# Fitting an antibody to an archaeal DUF2098 protein

The target is a DUF2098 family protein from Archaea: MKVGDYAKYKNTGTIGKILDIKVEDDVTWALLDTYNLYYDITALEEAEPGEYRVVADKEKGLEEQLEELEKMKQTLEEVEKAISRITPSGT

The starting antibody Fv, with heavy (H:) and light (L:) chains each numbered sequentially: VH: EVQLVESGGGLVQPGGSLRLSCAASGFTISDYFIHWVRQAPGKGLEWVAYINPSSGSTSYADSVKGRFTISADTSKNTAYLQMNSLRAEDTAVYYCARTLLKKSSLAFFAYWGQGTLVTVSS VL: DIQMTQSPSSLSASVGDRVTITCRASQSIRMFLAWYQQKPGKAPKLLIYSANNLLSGVPSRFSGSRSGTDFTLTISSLQPEDFATYYCQQDLSSPPTFGQGTKVEIK

All structures and outcomes described here are computed predictions, with no experiment behind them.

## The loops facing the target helix

What happens when the starting design, the first incumbent, receives L:F32E + L:N53I?

Predicted affinity is lower. In the incumbent, L:F32 rests against target residues L69, M72 and K73 (target residues carry no prefix), while L:N53 hydrogen-bonds to Q65. Glutamate brings charge to a largely nonpolar patch, and an isoleucine side chain cannot hydrogen-bond. Either could be costly, but the mutant has no reliable pose to inspect.

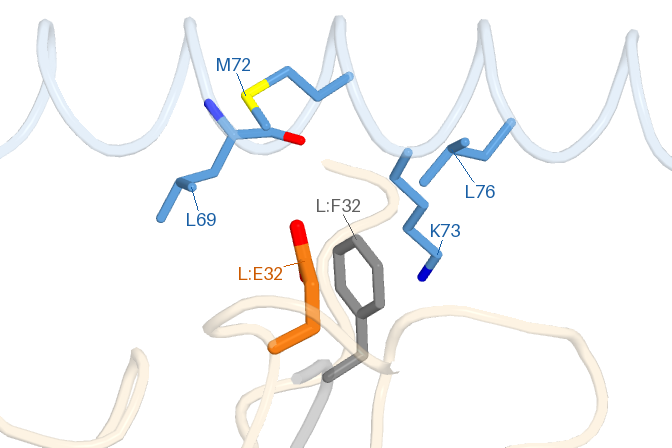
L:F32E near target L69, M72, K73 and L76, with the old side chain gray, the new one orange and target residues blue. Each close-up shows one of several predicted models, with close polar atoms joined by dashes; the text goes by what most predictions agree on, which may be fewer bonds.

How does the design respond to H:L106R?

The mutation is predicted to weaken binding. H:L106, in CDR-H3, lies against L66, L69 and E70. Arginine might seem a natural partner for E70, but it would also bring a long, charged side chain to the target's leucines. That mismatch is only an inference, since the mutant's placement is uncertain.

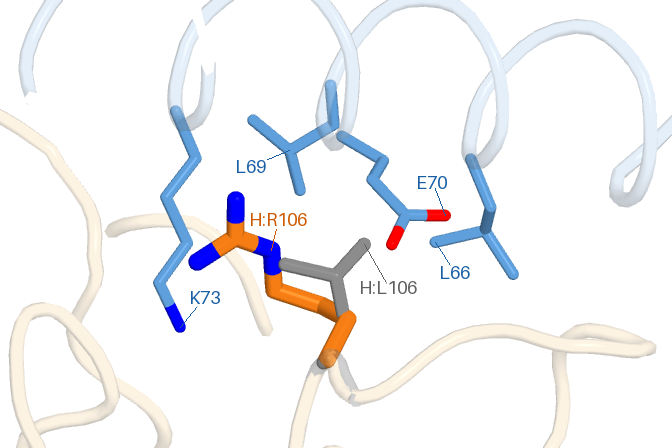
H:L106R laid onto the incumbent's pose, beside target L66, L69, E70 and K73.

What follows from the nonpolar exchanges H:L106I + L:F32L?

The modelled interface deteriorates. Both original residues touch L69, one from each chain. Isoleucine branches closer to the backbone than leucine, and leucine lacks phenylalanine's flat face, so shape may matter here as well as hydrophobicity. No dependable pose emerges, and neither mutation can be singled out.

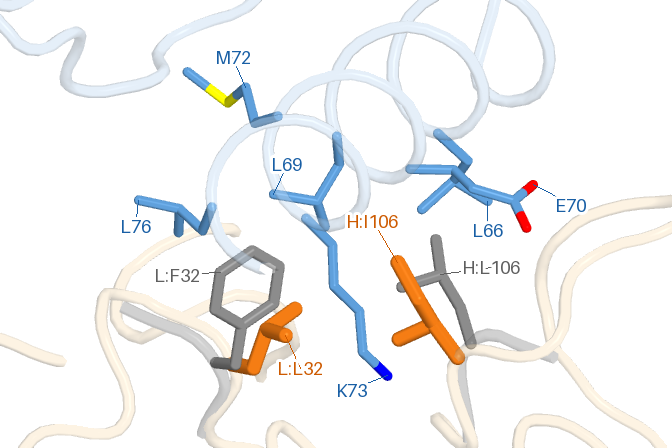
H:L106I + L:F32L laid onto the incumbent's pose, near target L66, L69, E70, M72 and K73.

How does H:F108V + L:D91S fare?

This pair is predicted to be damaging. H:F108 in CDR-H3 contacts L69, while L:D91 in CDR-L3 holds K73 through a salt bridge and a backbone hydrogen bond. The new contacts are unresolved, but valine has less reach than phenylalanine, and serine lacks the negative charge that complements lysine.

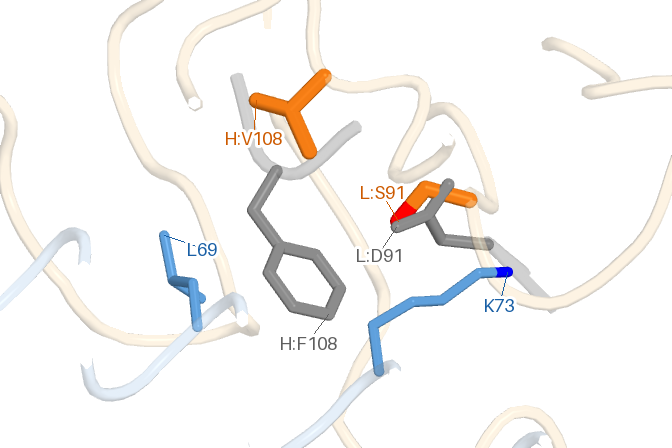
H:F108V + L:D91S with target L69 and K73.

What is the effect of H:K102H + H:L106W?

Together they are predicted to diminish binding. H:K102 has no stable target contact in the incumbent, whereas H:L106 sits among L66, L69 and E70. Tryptophan may be too bulky there, although the mutant cannot be placed with confidence and the histidine could also contribute.

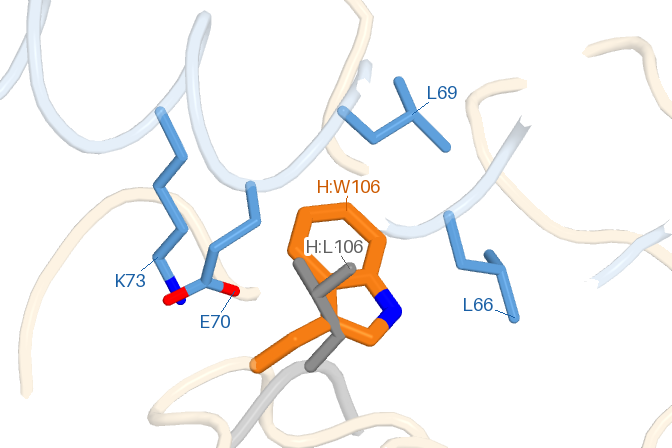
H:L106W beside target L66, L69, E70 and K73.

Where does H:A110D + L:M31I leave the design?

Its predicted affinity is lower. H:A110 in CDR-H3 makes no lasting contact, and L:M31 in CDR-L1 only grazes Y38 and L69. These sparse contacts do not explain the result, and the mutant offers no trustworthy pose.

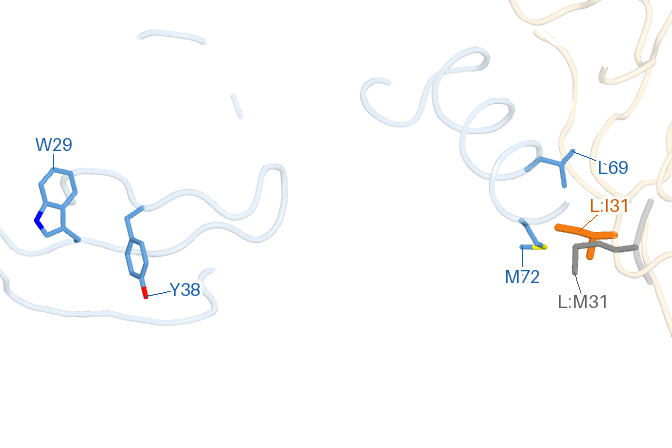
L:M31I near target W29, Y38, L69 and M72.

What does H:L101I + H:S104Q do in CDR-H3?

The combination is predicted to weaken binding. H:L101 lies along E63, L66 and E67, and H:S104 hydrogen-bonds to E70. Glutamine can also donate a hydrogen bond, but from farther out, and isoleucine may restrict the loop's shape. With the binding geometry uncertain, both explanations remain tentative.

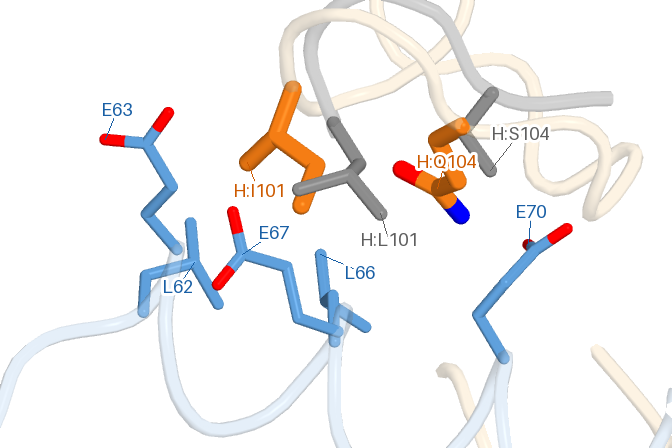
H:L101I + H:S104Q alongside target L62, E63, L66, E67 and E70.

How does H:L106Y + L:F32L compare with the incumbent?

The modelled interface deteriorates, so the starting design stays in place. Around L69, the heavy chain gains an aromatic ring as the light chain loses one, and no convincing pose results. Every replacement tried at H:L106 accompanies a loss, which suggests that leucine fits well, though only arginine is tested alone.

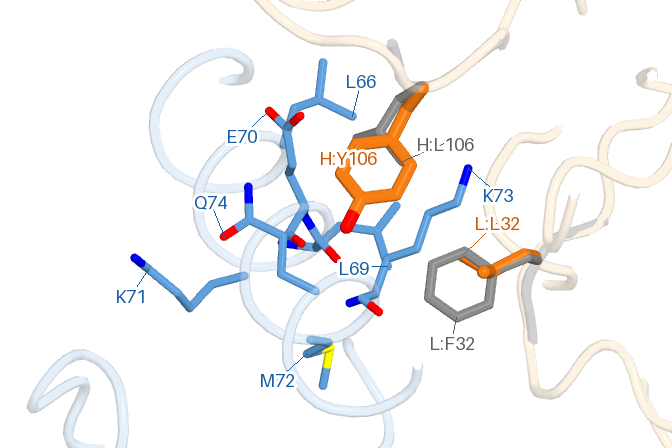
H:L106Y + L:F32L laid onto the incumbent's pose, near target L66, L69, E70, M72 and K73.

## CDR-L3 and the surrounding loops

What happens with L:L92W in CDR-L3?

Predicted affinity is much higher, and this mutant becomes the incumbent. Leucine only brushes K73 and E77, whereas tryptophan settles against K73, L76 and E77. Its broad ring probably spans a gap, covering L76 and the hydrocarbon portions of the charged side chains.

Contacts also shift elsewhere. L:S28 gains a hydrogen bond to D25, and L:M31 meets M72 as L:F32 leaves it. Framework residue L:R66 loses its salt bridge with E24 but gains a backbone hydrogen bond to K22.

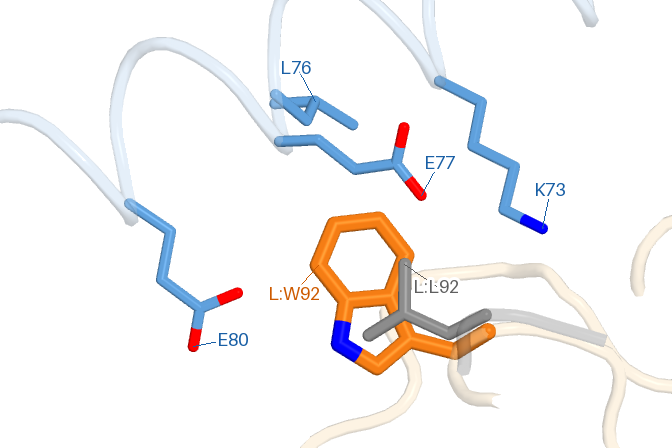
L:L92W beside target K73, L76, E77 and E80.

With L:W92 in place, what does H:K103S do?

It is predicted to be tolerated, with essentially no change, and is not kept. This CDR-H3 lysine has no persistent partner on the target, and serine merely skims E70, so little appears to be lost or gained.

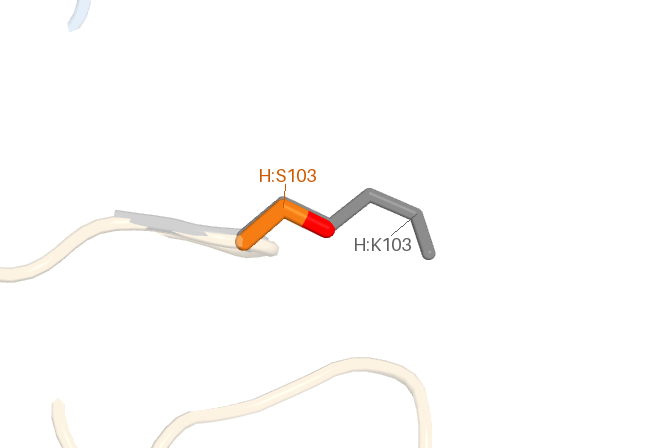
H:K103S, with no target residue close enough to be drawn.

How does the incumbent respond to L:F32Q + L:S50V?

The modelled interface deteriorates sharply. L:F32 presses against L69 and K73, while L:S50 in CDR-L2 lightly touches L37 and L69. Trading the aromatic ring for a flexible, polar side chain is a plausible cause, but valine could also crowd its surroundings. The mutant's pose is too uncertain to decide.

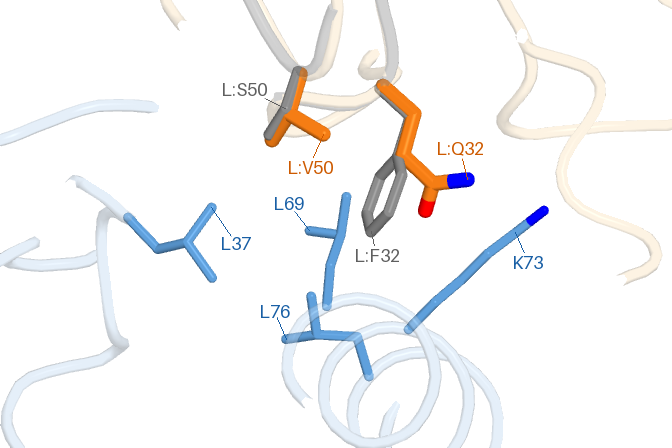
L:F32Q + L:S50V laid onto the incumbent's pose, near target L37, L69, K73 and L76.

## CDR-H2 and CDR-H3

What comes of H:S55G?

Predicted affinity is about the same, and the incumbent stands. Neither serine nor glycine at this CDR-H2 position makes steady contact with the target, consistent with a site outside the interface.

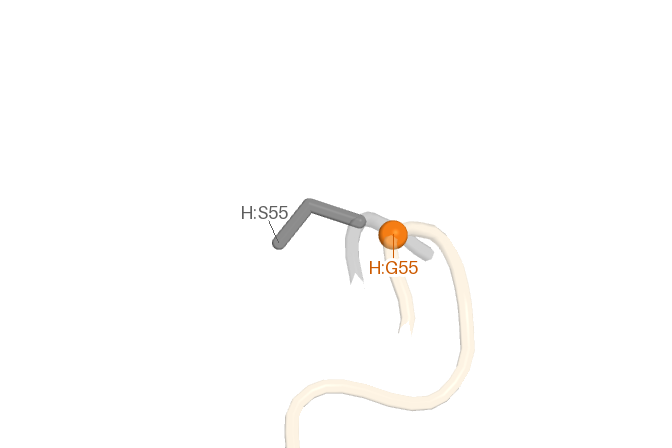
H:S55G, with no target residue near enough to appear.

What does H:L101G + H:K103S do?

The pair is predicted to boost binding, and both mutations are carried forward. Glycine gives up leucine's packing against E63, L66 and E67, keeping only faint contact with E63 and L66, while H:S103 grazes E70. Their neighbours gain, however: H:L100 reaches L62, H:K102 forms a backbone hydrogen bond to E63, and H:S105 hydrogen-bonds to E70.

Glycine's flexibility may let the loop sit better along the helix. H:K103S alone changes little, which points toward the glycine, but the mutations could be acting together.

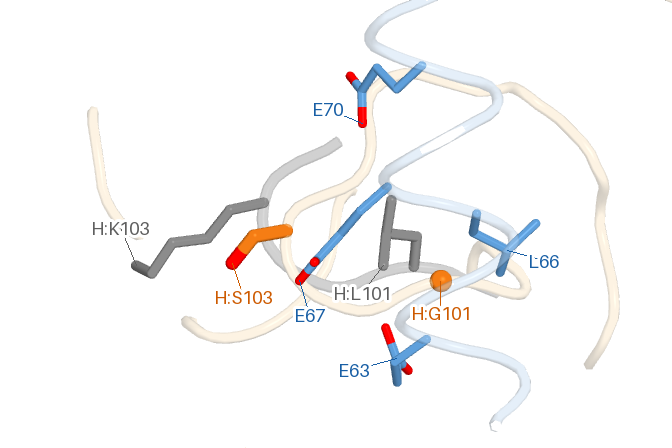
H:L101G + H:K103S alongside target E63, L66, E67 and E70.

## CDR-L1 and the target strands

What is the effect of L:M31F?

The modelled interface improves, making this mutant the incumbent. Before the mutation, methionine contacts W29, L69 and M72. Phenylalanine instead lies against the strand residues K22, W29 and Y38, where aromatic neighbours and lysine's hydrocarbon stem probably suit its ring. The gain comes even though L:Y49 loses its packing with L62.

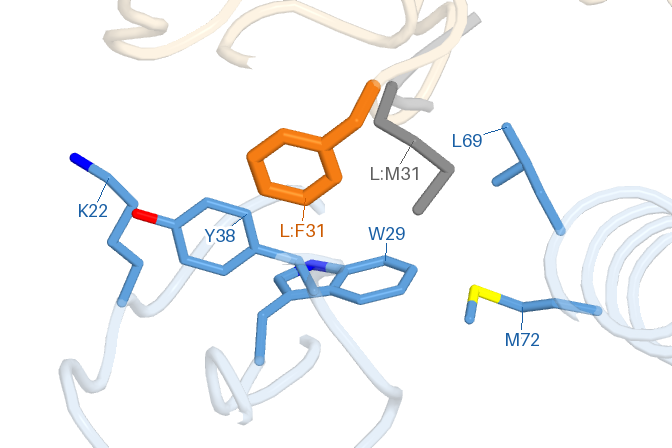
L:M31F among target K22, W29, Y38, L69 and M72.

## Both chains along the helix

How does H:L100D fare in CDR-H3?

It is predicted to diminish binding. Leucine touches both L62 and L66, while aspartate keeps only L62. A short, charged side chain seems poorly matched to this hydrophobic patch, and renewed contact between L:Y49 and L62 does not make up the difference.

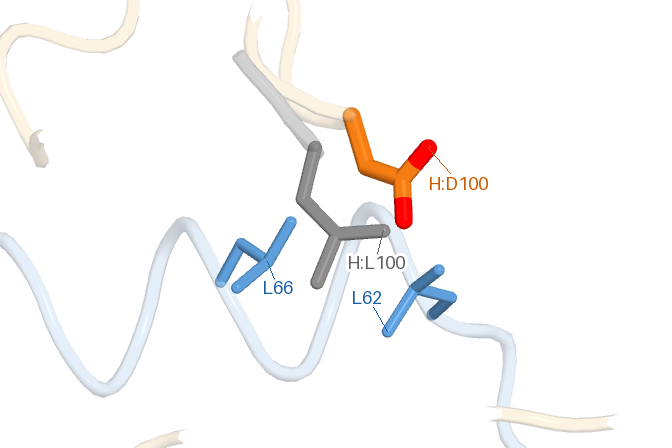
H:L100D beside target L62 and L66.

What happens when H:G101L + L:W92L restores the starting residues at those positions?

Predicted affinity is far lower. L:L92 only skims K73 and L76, in place of tryptophan's broad contact. H:L101 regains E63, L66 and E67, but H:L100 leaves L62, and the hydrogen bonds from H:K102 to E63 and H:S105 to E70 disappear. Added packing of L:R30 with L76 and L:Y49 with L62 does not compensate.

Because H:S103 is still present, the loop's lost contacts support a role for glycine, although the overall drop cannot be divided between the reversions.

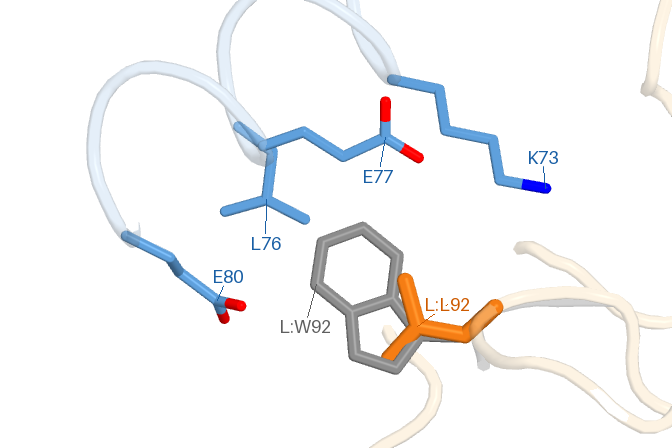
L:W92L near target K73, L76, E77 and E80.

What results from H:S104N + L:Y49L?

These mutations are predicted to be damaging. Framework residue L:Y49 hydrogen-bonds to Q65 and lies against Q65 and L66. Leucine, with neither ring nor hydroxyl, makes only glancing contacts. H:N104 still touches E70 but hydrogen-bonds to the backbone of L66 instead. Meanwhile, L69 gains L:S50 as a packing partner and loses H:F108. Either mutation could account for the decline.

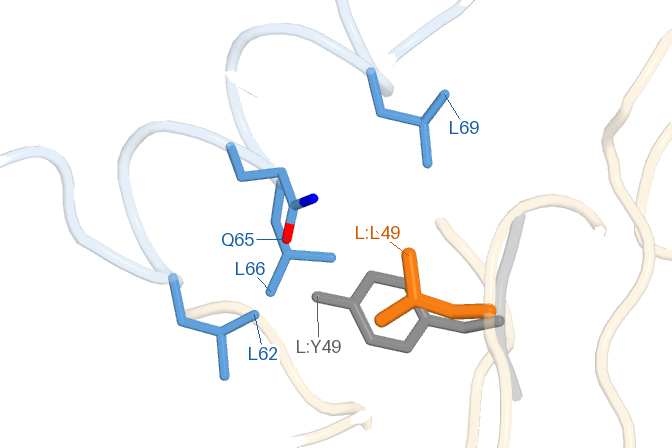
L:Y49L beside target L62, Q65, L66 and L69.

How does H:L100V + L:R30G compare with the incumbent?

The pair is predicted to weaken binding. Valine preserves contact with L62 and L66, but glycine in CDR-L1 removes the arginine side chain that rests on W29. That loss is a plausible cause, though valine may also shift CDR-H3: H:F108 loses its packing with L69, while L:Y49 picks up L62.

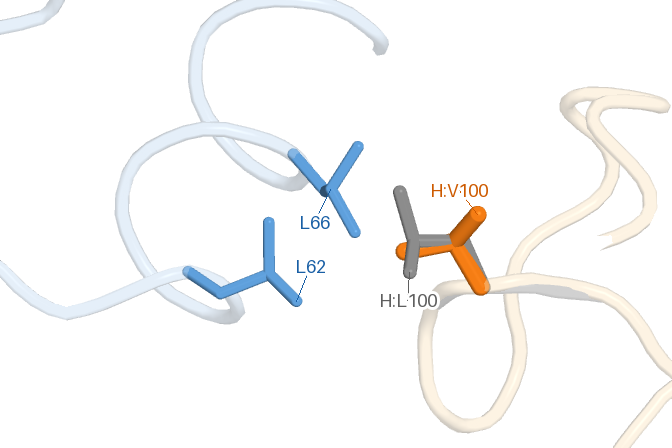
H:L100V with target L62 and L66.

## The whole interface

The best design carries H:L101G + H:K103S + L:M31F + L:L92W, has a confidently modelled interface, and is far above the start in predicted affinity: VH: EVQLVESGGGLVQPGGSLRLSCAASGFTISDYFIHWVRQAPGKGLEWVAYINPSSGSTSYADSVKGRFTISADTSKNTAYLQMNSLRAEDTAVYYCARTLGKSSSLAFFAYWGQGTLVTVSS VL: DIQMTQSPSSLSASVGDRVTITCRASQSIRFFLAWYQQKPGKAPKLLIYSANNLLSGVPSRFSGSRSGTDFTLTISSLQPEDFATYYCQQDWSSPPTFGQGTKVEIK

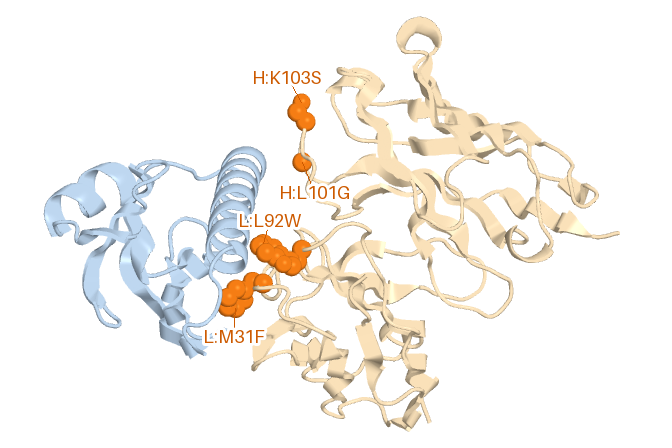
The final complex, with the target pale blue, the binder pale orange and side chains that differ from the start as orange spheres.

The predictions favor hydrophobic cover along the target helix: H:L100 against L62 and L66, and H:L106, H:F108 and L:F32 around L69. Large aromatic side chains suit the flanking sites, with tryptophan at L:92 over K73, L76 and E77, and phenylalanine at L:31 against K22, W29 and Y38. Each of these two choices is supported by a mutation made alone.

Around that core, the favored design pairs L:D91 with K73 and L:R66 with D25 by charge. It offers hydrogen bonds to Q65 from L:Y49 and L:N53, and to E70 from the small side chains of H:S104 and H:S105. Glycine at H:101, alongside H:S103, appears to help neighbouring residues reach the helix.

The predictions argue against putting charge into the leucine patch, as H:L100D and H:L106R do. More tentatively, since the evidence comes from paired mutations, they also disfavor reshaping H:L106, lengthening H:S104, removing the rings of L:F32, L:Y49 or H:F108, and giving up the side chains of L:R30 or L:D91.